Biochemist: The target is the glucitol/sorbitol-specific IIA component of a PTS system from Negativicutes: MIIVKYRVAFTAIGDFALQLLQTRGSLIIFDKDVPYAYENMVLSHTKGDLKEDVAPGDTVLIAEREYTVARVGADANKNLRTHGHATLLFAESDDSEELRPGEILLTGARFPRIMVGDLLEIF

The starting binder is this nanobody: QLQLVESGGGLVQAGGSMRLSCAASGSISRDIMGWHRQAPGKQRELVAAILDTAPSYDDSVKGRFTISRDNTKNTVYLQMNSLKVEDTAVYYCARIEFTASGIIHYWGQGTQVTVSS

In silico complex, binder last:
């Protein structure tokens, strides 16, 4: 039996959030209102309930595109539980670049194409 | 511990230009960096922020101020054009971190900008 650890829907996309995905391979997500000065850099989503810690080997579906969790920063699970906050890093493979505490490294072939209403799910 | 040192402030006439610099003691290439200002008797408020190449601005400075960065020099800039007396403030550089507790700022010491009429 596969447990759905986390399931949320994107509610807003900052003006530069998808540009940052293309240029840095990263997305910043939150479930709370972000101060207006930072809104253009992040993706907002519905409040979720993280049932189990995100761990290496987990599957992440973003807008129906599949990714594998390679590494999890030391604070990422706490951040997800409190504000739905994470910085998702996308790479084709697990390189040795150091993770910051709130970061989660995902591996997959392509960046997600995200629209409002699309789901982020973690198994 | 990352340290941030602002420079470039001073006295300028209204309508003039000024460029602020913020030198970091280490790499800032993965960070959100920002400029805040604090006018006398007011709270510190965000002026501009930048992540990678994506800037964000307070409405009061849009079109007049430009934030930029040079990651090879670990430096963030604020180009301020068409300055107004209301822009008078101490300007602070910050590294901005999103955490479980909210948004945390790591401040520099500040540089005074004074715009005379």
């Amino acid at each position: 039996m596969i447990i759905v650890k986390y399931r949320v829907a994107f509610t807003a996309i900052g003006d530069f959030a998808l540009q940052l995905l293309q240029t840095r391979g990263s997305l910043i997500i939150f479930d709370k209102d972000v101060p207006y000065a930072y809104e253009n850099m992040v993706l907002s989503h519905t409040k979720g309930d993280l049932k189990e810690d995100v761990a290496p080997g987990d599957t992440v579906l973003i807008a129906e595109r599949e990714y594998t969790v390679a590494r999890v920063g030391a604070d990422a699970n706490k951040n997800l539980r409190t504000h739905g906050h994470a910085t998702l890093l996308f790479a084709e493979s697990d390189d040795s670049e150091e993770l910051r505490p709130g970061e989660i490294l995902l591996t997959g072939a392509r960046f997600p194409r995200i629209m409002v209403g699309d789901l982020l799910e973690i198994f | 511990q990352l340290q941030l040192v602002e420079s470039g402030g001073g006295l300028v006439q209204a309508g003039g230009s000024m460029r602020l610099s913020c030198a970091a003691s280490g790499s800032i290439s993965r960070d959100i960096m920002g400029w805040h200002r604090q006018a006398p008797g007011k709270q510190r408020e965000l002026v501009a922020a930048i992540l990678d190449t994506a800037p964000s601005y307070d409405d009061s400075v849009k079109g007049r101020f430009t934030i930029s960065r040079d990651n090879t020099k670990n430096t963030v800039y604020l180009q301020m054009n068409s300055l107004k007396v209301e822009d008078t403030a101490v300007y602070y550089c910050a590294r901005i971190e999103f955490t479980a507790s909210g948004i945390i700022h790591y401040w520099g010491q500040g540089t005074q900008v004074t715009v005379s009429s």

Where do they meet?

Structural biologist: Numbering each chain sequentially, the binder's CDR1 faces a charged patch of target Arg24, Glu97, Arg100 and Glu103. CDR2 covers target Phe16, Leu20 and Met41, while CDR3 reaches from target Tyr38 to His85. All structures and outcomes here are computed rather than measured, reflecting how a model rates each mutant's interface.

Biochemist: Binder Ile96 rests on target Tyr38. Binder Ala100 meets target Lys78, Asn79 and Thr82, with backbone hydrogen bonds to Asn79 and His83, and binder Gly102 grazes that histidine. Does Ile96Leu/Ala100Leu/Gly102Lys improve binding?

Structural biologist: No, a regression is predicted, and the nanobody cannot be placed reliably. Added bulk may crowd CDR3, but no single substitution can be blamed.

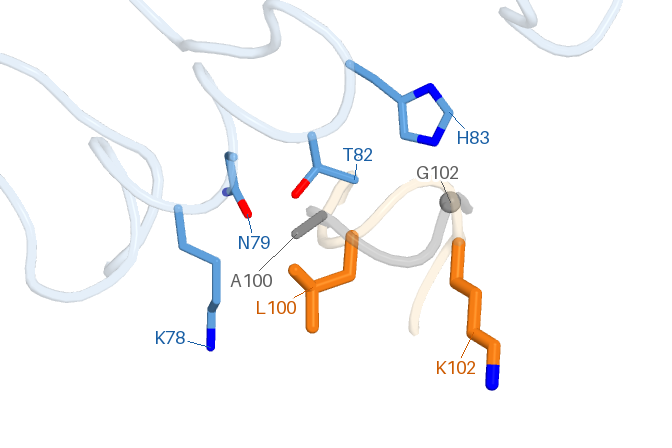
Ala100Leu and Gly102Lys, with old side chains gray, new ones orange, and target Lys78, Asn79, Thr82 and His83 blue. In every panel, a dashed line is a polar contact in that particular model; the text follows the consensus of the predictions, so the two can differ.

Biochemist: Binder Asp31 in CDR1 forms a salt bridge with target Arg100. Would Asp31Ser make the binder better?

Structural biologist: Probably not; it looks worse in the prediction, with no dependable binding geometry. Serine is neutral, so the loss of charge pairing is a plausible cause.

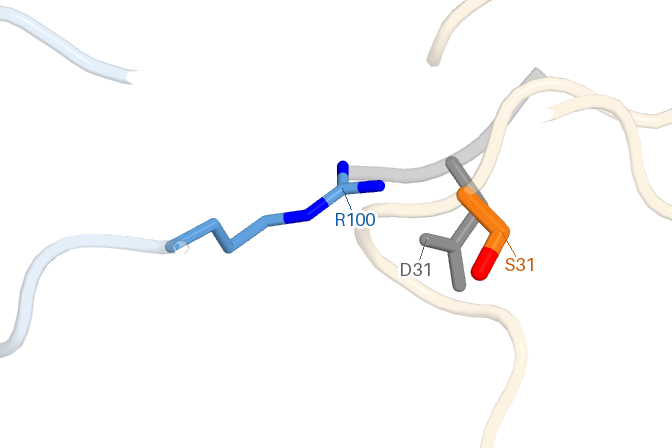
Asp31Ser beside target Arg100.

Biochemist: Binder Asp58 in CDR2 has no consistent target partner. What verdict would you give Asp58Glu?

Structural biologist: Neutral; predicted binding is flat, and the parent stays. Glutamate finds no partner either, so its extra length probably matters little.

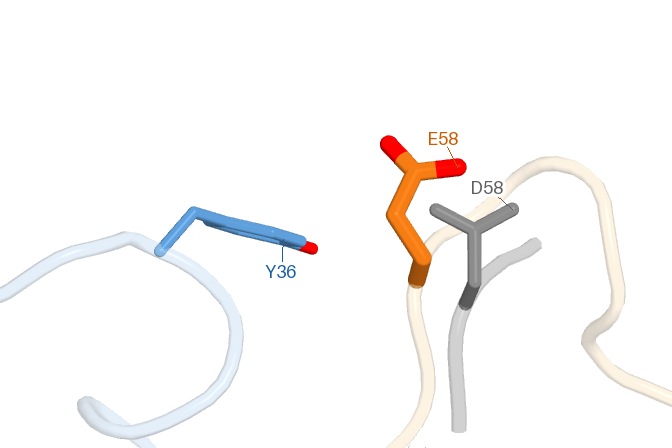
Asp58Glu with target Tyr36.

Biochemist: Binder His105 in CDR3 hydrogen-bonds to target Tyr38. Is His105Asn an improvement?

Structural biologist: Yes, a predicted improvement, and this mutant becomes the parent. Asparagine makes no lasting target contact, so the contacts don't explain the gain, though the histidine's bond appears dispensable.

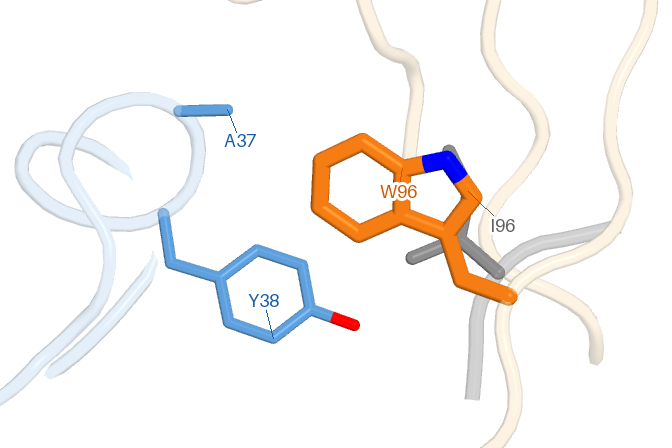
Ile96Trp with target Ala37 and Tyr38.

Biochemist: Stepping back to the mutant just before that one, with the starting design still the parent: binder Ile96 lies against target Tyr38. Would Ile96Trp help?

Structural biologist: Probably not; modelled binding looks worse, and no convincing complex emerges. The large indole may not fit where isoleucine does. It is therefore His105Asn alone that carries forward.

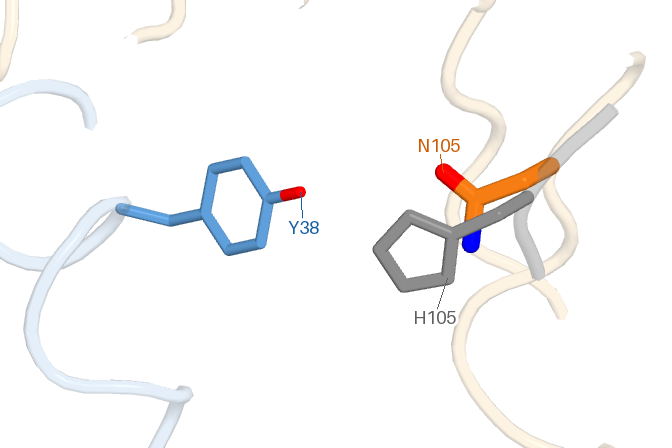
His105Asn beside target Tyr38.

Biochemist: In that new parent, binder Arg30 in CDR1 leans on target Glu97 and forms a salt bridge with it. What is your verdict on Arg30His?

Structural biologist: Strongly unfavourable; predicted binding falls sharply, and the binder's placement becomes uncertain. Histidine is shorter and mostly neutral, but the contacts cannot tell us whether the missing bridge or something particular to histidine is responsible.

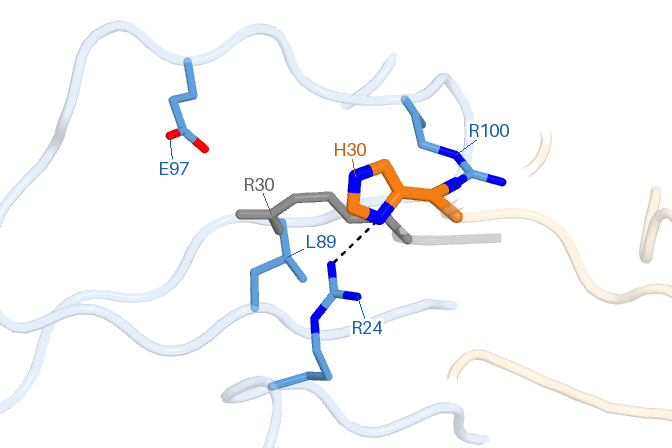
Arg30His among target Arg24, Leu89, Glu97 and Arg100.

Biochemist: Binder Ile96 still sits on target Tyr38. Does Ile96Tyr improve on the parent?

Structural biologist: No, the model predicts a regression. The new ring keeps that contact, but binder Leu46 leaves target Tyr38, and binder Ser56 loses its hydrogen bond to the backbone of target Ala37. Isoleucine's shape probably lets those neighbours settle better.

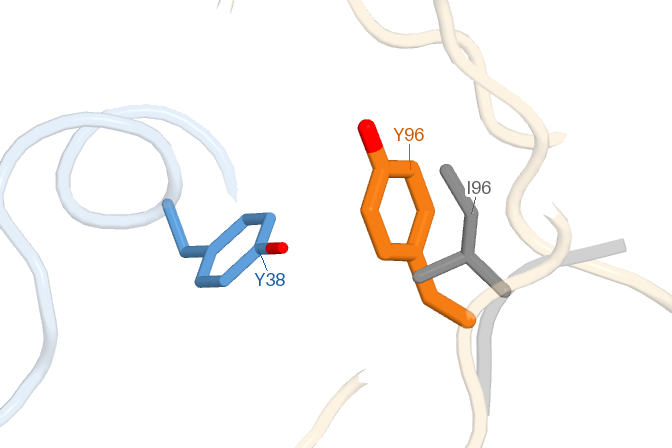
Ile96Tyr beside target Tyr38.

Biochemist: Binder Asp52 in CDR2 hydrogen-bonds to target Thr23 and lies against target Arg24, forming a salt bridge. Would Asp52Glu be better?

Structural biologist: Probably not; predicted binding looks worse. Glutamate keeps the arginine contacts but drops the hydrogen bond. Binder Ser29 also loses its backbone bond to target Arg24, and binder Ala54 leaves target Leu20. Holding the same bridge with a longer side chain may displace the loops.

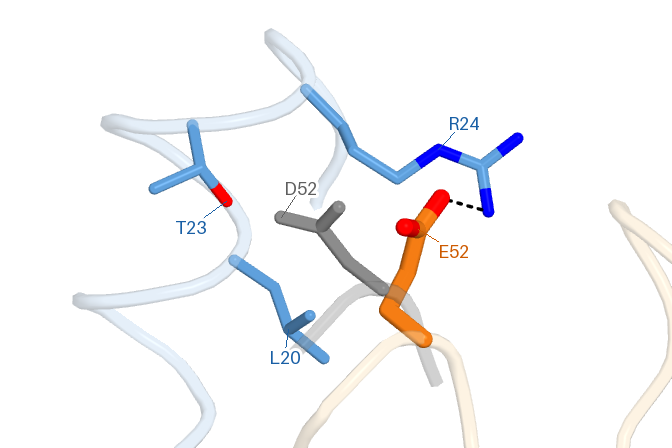
Asp52Glu with target Leu20, Thr23 and Arg24.

Biochemist: Next door, binder Thr53 only brushes target Gln19. How would you judge Thr53Ser?

Structural biologist: Unfavourable; computed binding goes down. Serine has no steady partner, and binder Ile32 leaves target Met41, although binder Arg30 and Asp59 gain hydrogen bonds to target Arg100 and Tyr36, respectively. Threonine's branched side chain may help shape CDR2.

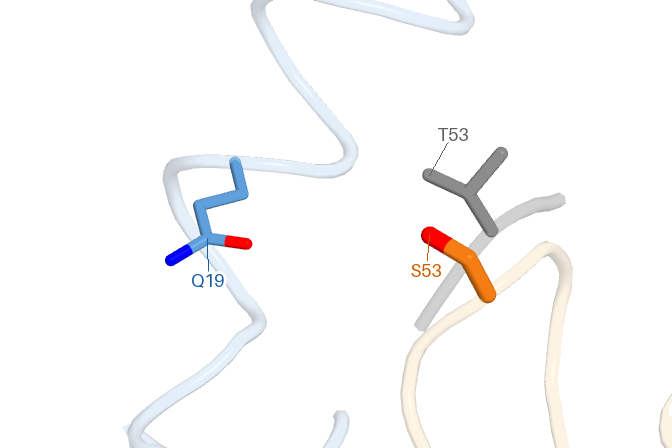
Thr53Ser beside target Gln19.

Biochemist: Binder Ser29 bonds through its backbone to target Arg24, binder Arg30 pairs with target Glu97, and binder Thr53 skims target Gln19. Is Ser29Asn/Arg30Asn/Thr53Phe an improvement?

Structural biologist: No, a predicted regression. Binder Asn29 is disengaged, Asn30 makes a backbone bond to target Arg100, and Phe53 rests on target Thr23. These contacts apparently fail to replace the old ones, though the substitutions' effects cannot be separated.

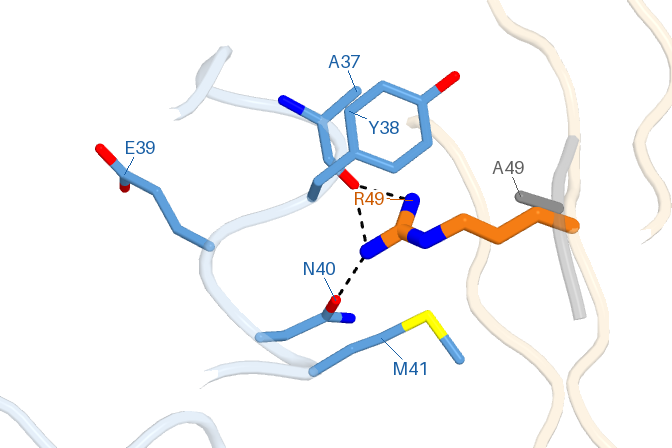
Ala49Arg with target Ala37, Tyr38, Glu39, Asn40 and Met41.

Biochemist: Two mutants of the same parent precede that triple. First, binder Ala49 in CDR2 lightly touches target Tyr38 and Met41. Would Ala49Arg help?

Structural biologist: Probably not; it looks far worse in the model, which finds no reliable arrangement. A long, charged side chain is probably hard to accommodate against this largely hydrophobic patch.

Biochemist: Then binder Phe98 in CDR3 nestles among target Ile28, Phe30, Tyr38 and His85. What verdict does Phe98Tyr get?

Structural biologist: Unfavourable; predicted binding declines. Tyrosine keeps those partners and adds target Val42, but burying a hydroxyl in a mostly nonpolar pocket may cost more than the contact returns.

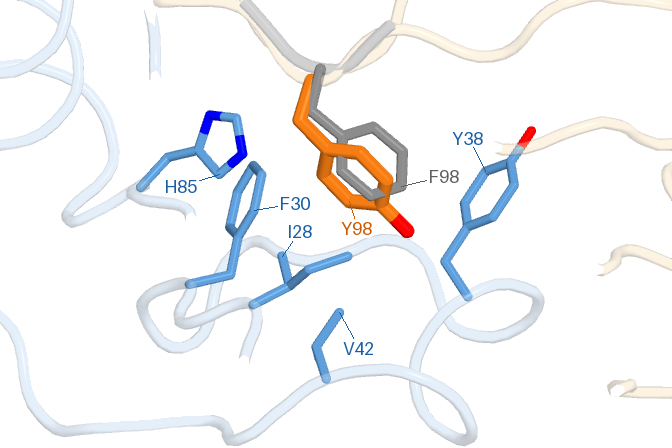
Phe98Tyr among target Ile28, Phe30, Tyr38, Val42 and His85.

Biochemist: So after the triple mutant, the parent is unchanged?

Structural biologist: Yes, it still carries only His105Asn.

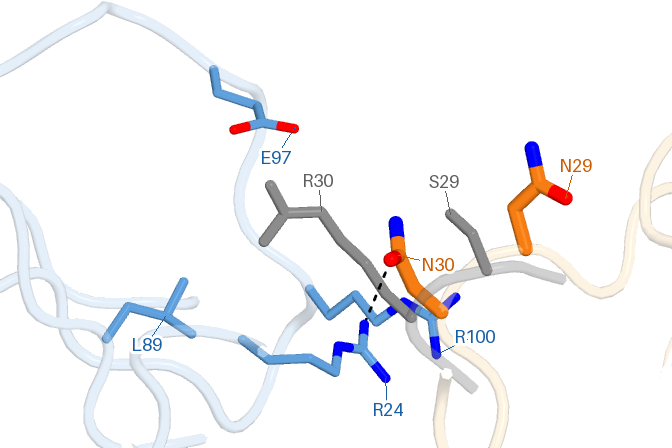
Arg30Asn and Ser29Asn with target Arg24, Leu89, Glu97 and Arg100.

Biochemist: Binder Pro55 in CDR2 lies on target Phe16. Does Pro55Thr improve binding?

Structural biologist: Yes, an improvement is predicted, and it joins the parent. Threonine trades that packing for a backbone hydrogen bond to target Asn40, while binder Ile32 and Ala100 stop packing against target Met41 and Asn79, respectively. A freer backbone may help, although proline makes the same bond in the starting design.

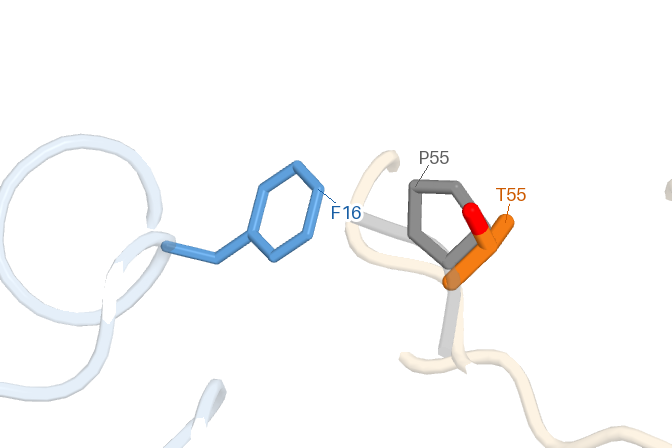
Pro55Thr beside target Phe16.

Biochemist: Binder Arg30 now bridges to target Glu97 and Glu103, lies against target Arg100, and bonds through its backbone to target Arg24. Binder Ala49 grazes target Tyr38 and Met41, and binder Gly102 grazes target His83. Would Arg30Glu/Ala49Ile/Gly102Ser be better?

Structural biologist: Probably not; the prediction is worse. Binder Glu30 pairs with target Arg24 and makes a backbone bond to target Arg100, Ile49 meets target Phe16 and Met41, and Ser102 still hardly reaches target His83. The binder shifts, and CDR2 loses hydrogen bonds to target Gln19 and Thr23, which may outweigh the new contacts.

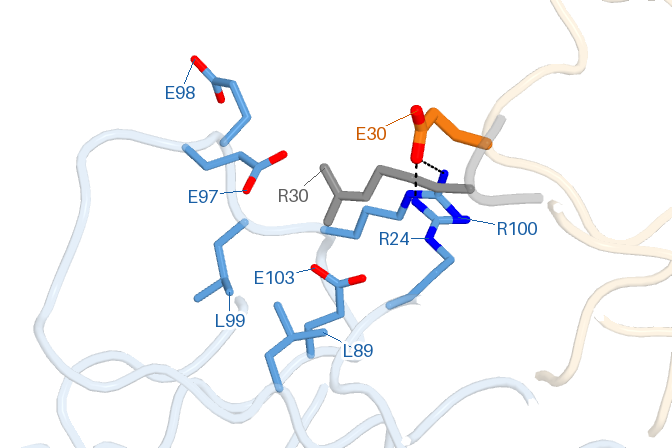
Arg30Glu with target Arg24, Glu97, Arg100 and Glu103.

Biochemist: With binder Arg30 still in that charged network, what is your verdict on Arg30Tyr?

Structural biologist: Neutral; expected binding is flat, and the parent keeps arginine. Tyrosine gives up the salt bridges and makes a backbone bond to target Arg100. Other changes may compensate, as binder Ile32 reaches target Phe16 and binder Asp52 bridges to target Arg24. The arginine's bridges therefore seem replaceable.

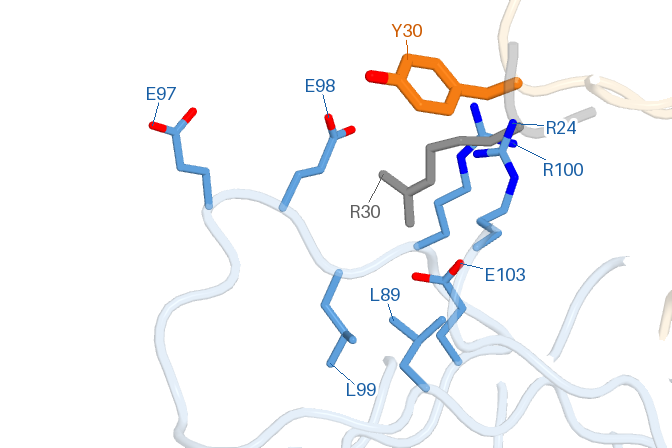
Arg30Tyr with target Arg24, Glu97, Arg100 and Glu103.

Biochemist: Binder Asp52 bonds to target Thr23 and leans on target Arg24. In CDR3, Ile103 covers target Pro35 and Tyr38, while binder Ile104 has no regular partner. Is Asp52Trp/Ile103Val/Ile104Thr an improvement?

Structural biologist: Yes, a predicted improvement, and all three enter the parent. Binder Trp52 spans target Leu20 and Arg24, Val103 keeps isoleucine's partners, and Thr104 stays unengaged. Binder Ala100 gains a backbone bond to target Thr82, while binder Thr53 loses its bond to target Gln19. The indole's broad packing may help, but its contribution is not isolated.

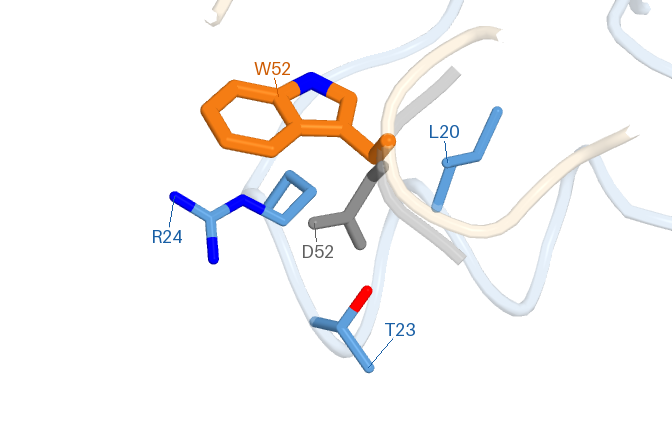
Asp52Trp with target Leu20, Thr23 and Arg24.

Biochemist: Binder Ile50 in CDR2 scarcely reaches target Met41. Would Ile50Leu help?

Structural biologist: Probably not; predicted binding looks unchanged, so the parent stays. Leucine's contact is equally marginal, which likely explains the indifference.

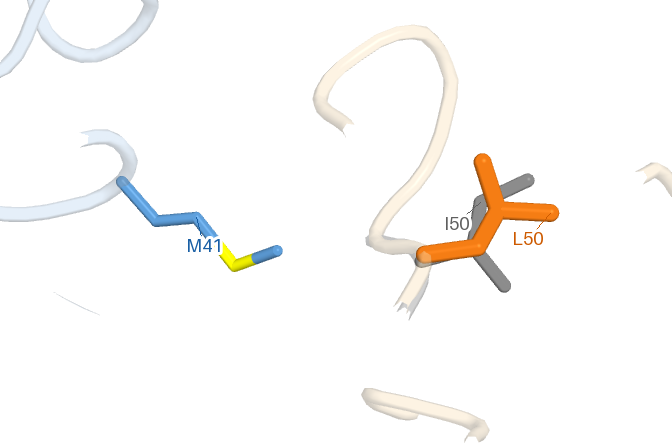
Ile50Leu beside target Met41.

Biochemist: Binder Phe98 remains among target Ile28, Phe30, Tyr38 and His85. How would you judge Phe98Leu?

Structural biologist: Very unfavourable; computed binding drops steeply. Leucine packs only against target Phe30 and Tyr38, with a backbone bond to His85. Binder Thr99 and Ala100 lose backbone bonds to target His85 and Asn79, respectively. An underfilled pocket probably unsettles the loop.

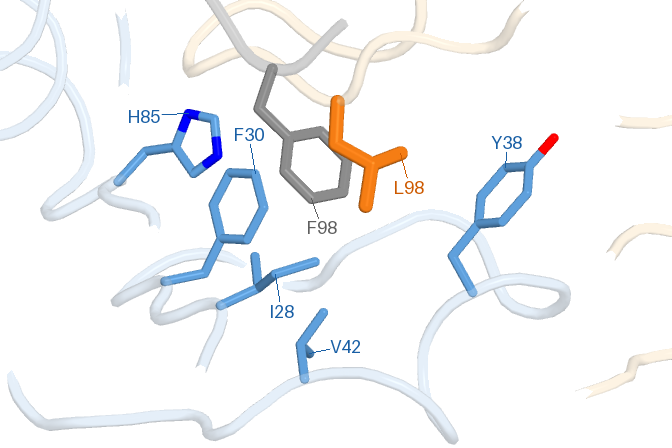
Phe98Leu among target Ile28, Phe30, Tyr38, Val42 and His85.

Biochemist: Binder Trp52 covers target Leu20 and Arg24, binder Thr55 bonds to target Asn40, and binder Ile96 touches target Tyr38. Does Trp52Asp/Thr55Pro/Ile96Asp improve binding?

Structural biologist: No, a large regression is predicted. Binder Asp52 returns to target Thr23 and Arg24, Pro55 returns to target Phe16, and Asp96 touches and hydrogen-bonds to target Tyr38. A charge there may be costly, but the two reversions could also contribute.

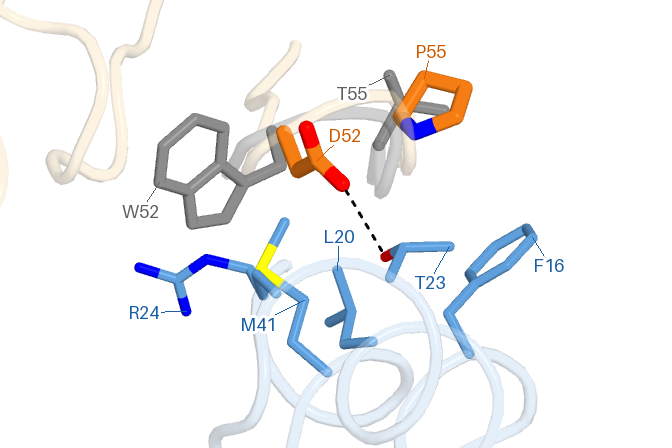
Trp52Asp and Thr55Pro with target Phe16, Leu20, Thr23, Arg24 and Met41.

Biochemist: Which design is best overall?

Structural biologist: Asp52Trp/Pro55Thr/Ile103Val/Ile104Thr/His105Asn, with a confidently modelled interface and far better predicted binding than the start: QLQLVESGGGLVQAGGSMRLSCAASGSISRDIMGWHRQAPGKQRELVAAILWTATSYDDSVKGRFTISRDNTKNTVYLQMNSLKVEDTAVYYCARIEFTASGVTNYWGQGTQVTVSS

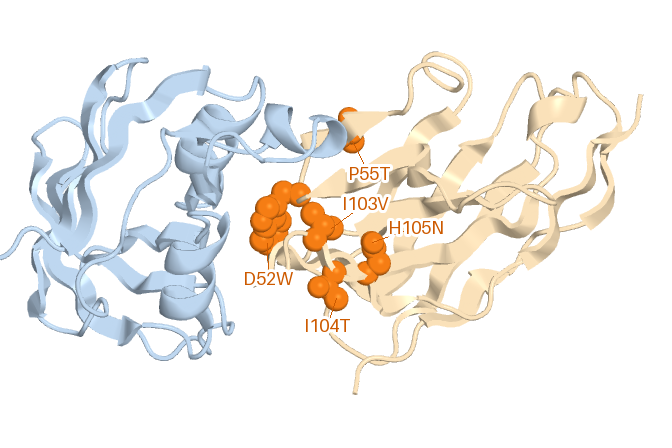
The final complex, with the target pale blue, the binder pale orange and side chains that differ from the start as orange spheres.

Biochemist: What does this target want from a binder?

Structural biologist: The predictions favour phenylalanine at binder position 98, filling the pocket by target Ile28 and Phe30, and isoleucine at 96 against target Tyr38. Small binder residues at 100 and 102 accompany backbone bonds to the target helix carrying His83. In CDR2, they favour threonine at 53 and 55 and hydrophobic cover for target Leu20, with Trp52 supported only alongside Val103 and Thr104. Binder position 105 does better with asparagine than histidine. CDR1 suits aspartate at 31, opposite target Arg100, and arginine or tyrosine at 30.

On the binder, they argue most strongly against arginine at 49, histidine at 30 and leucine at 98, and also against aromatic rings at 96, glutamate at 52 and tyrosine at 98.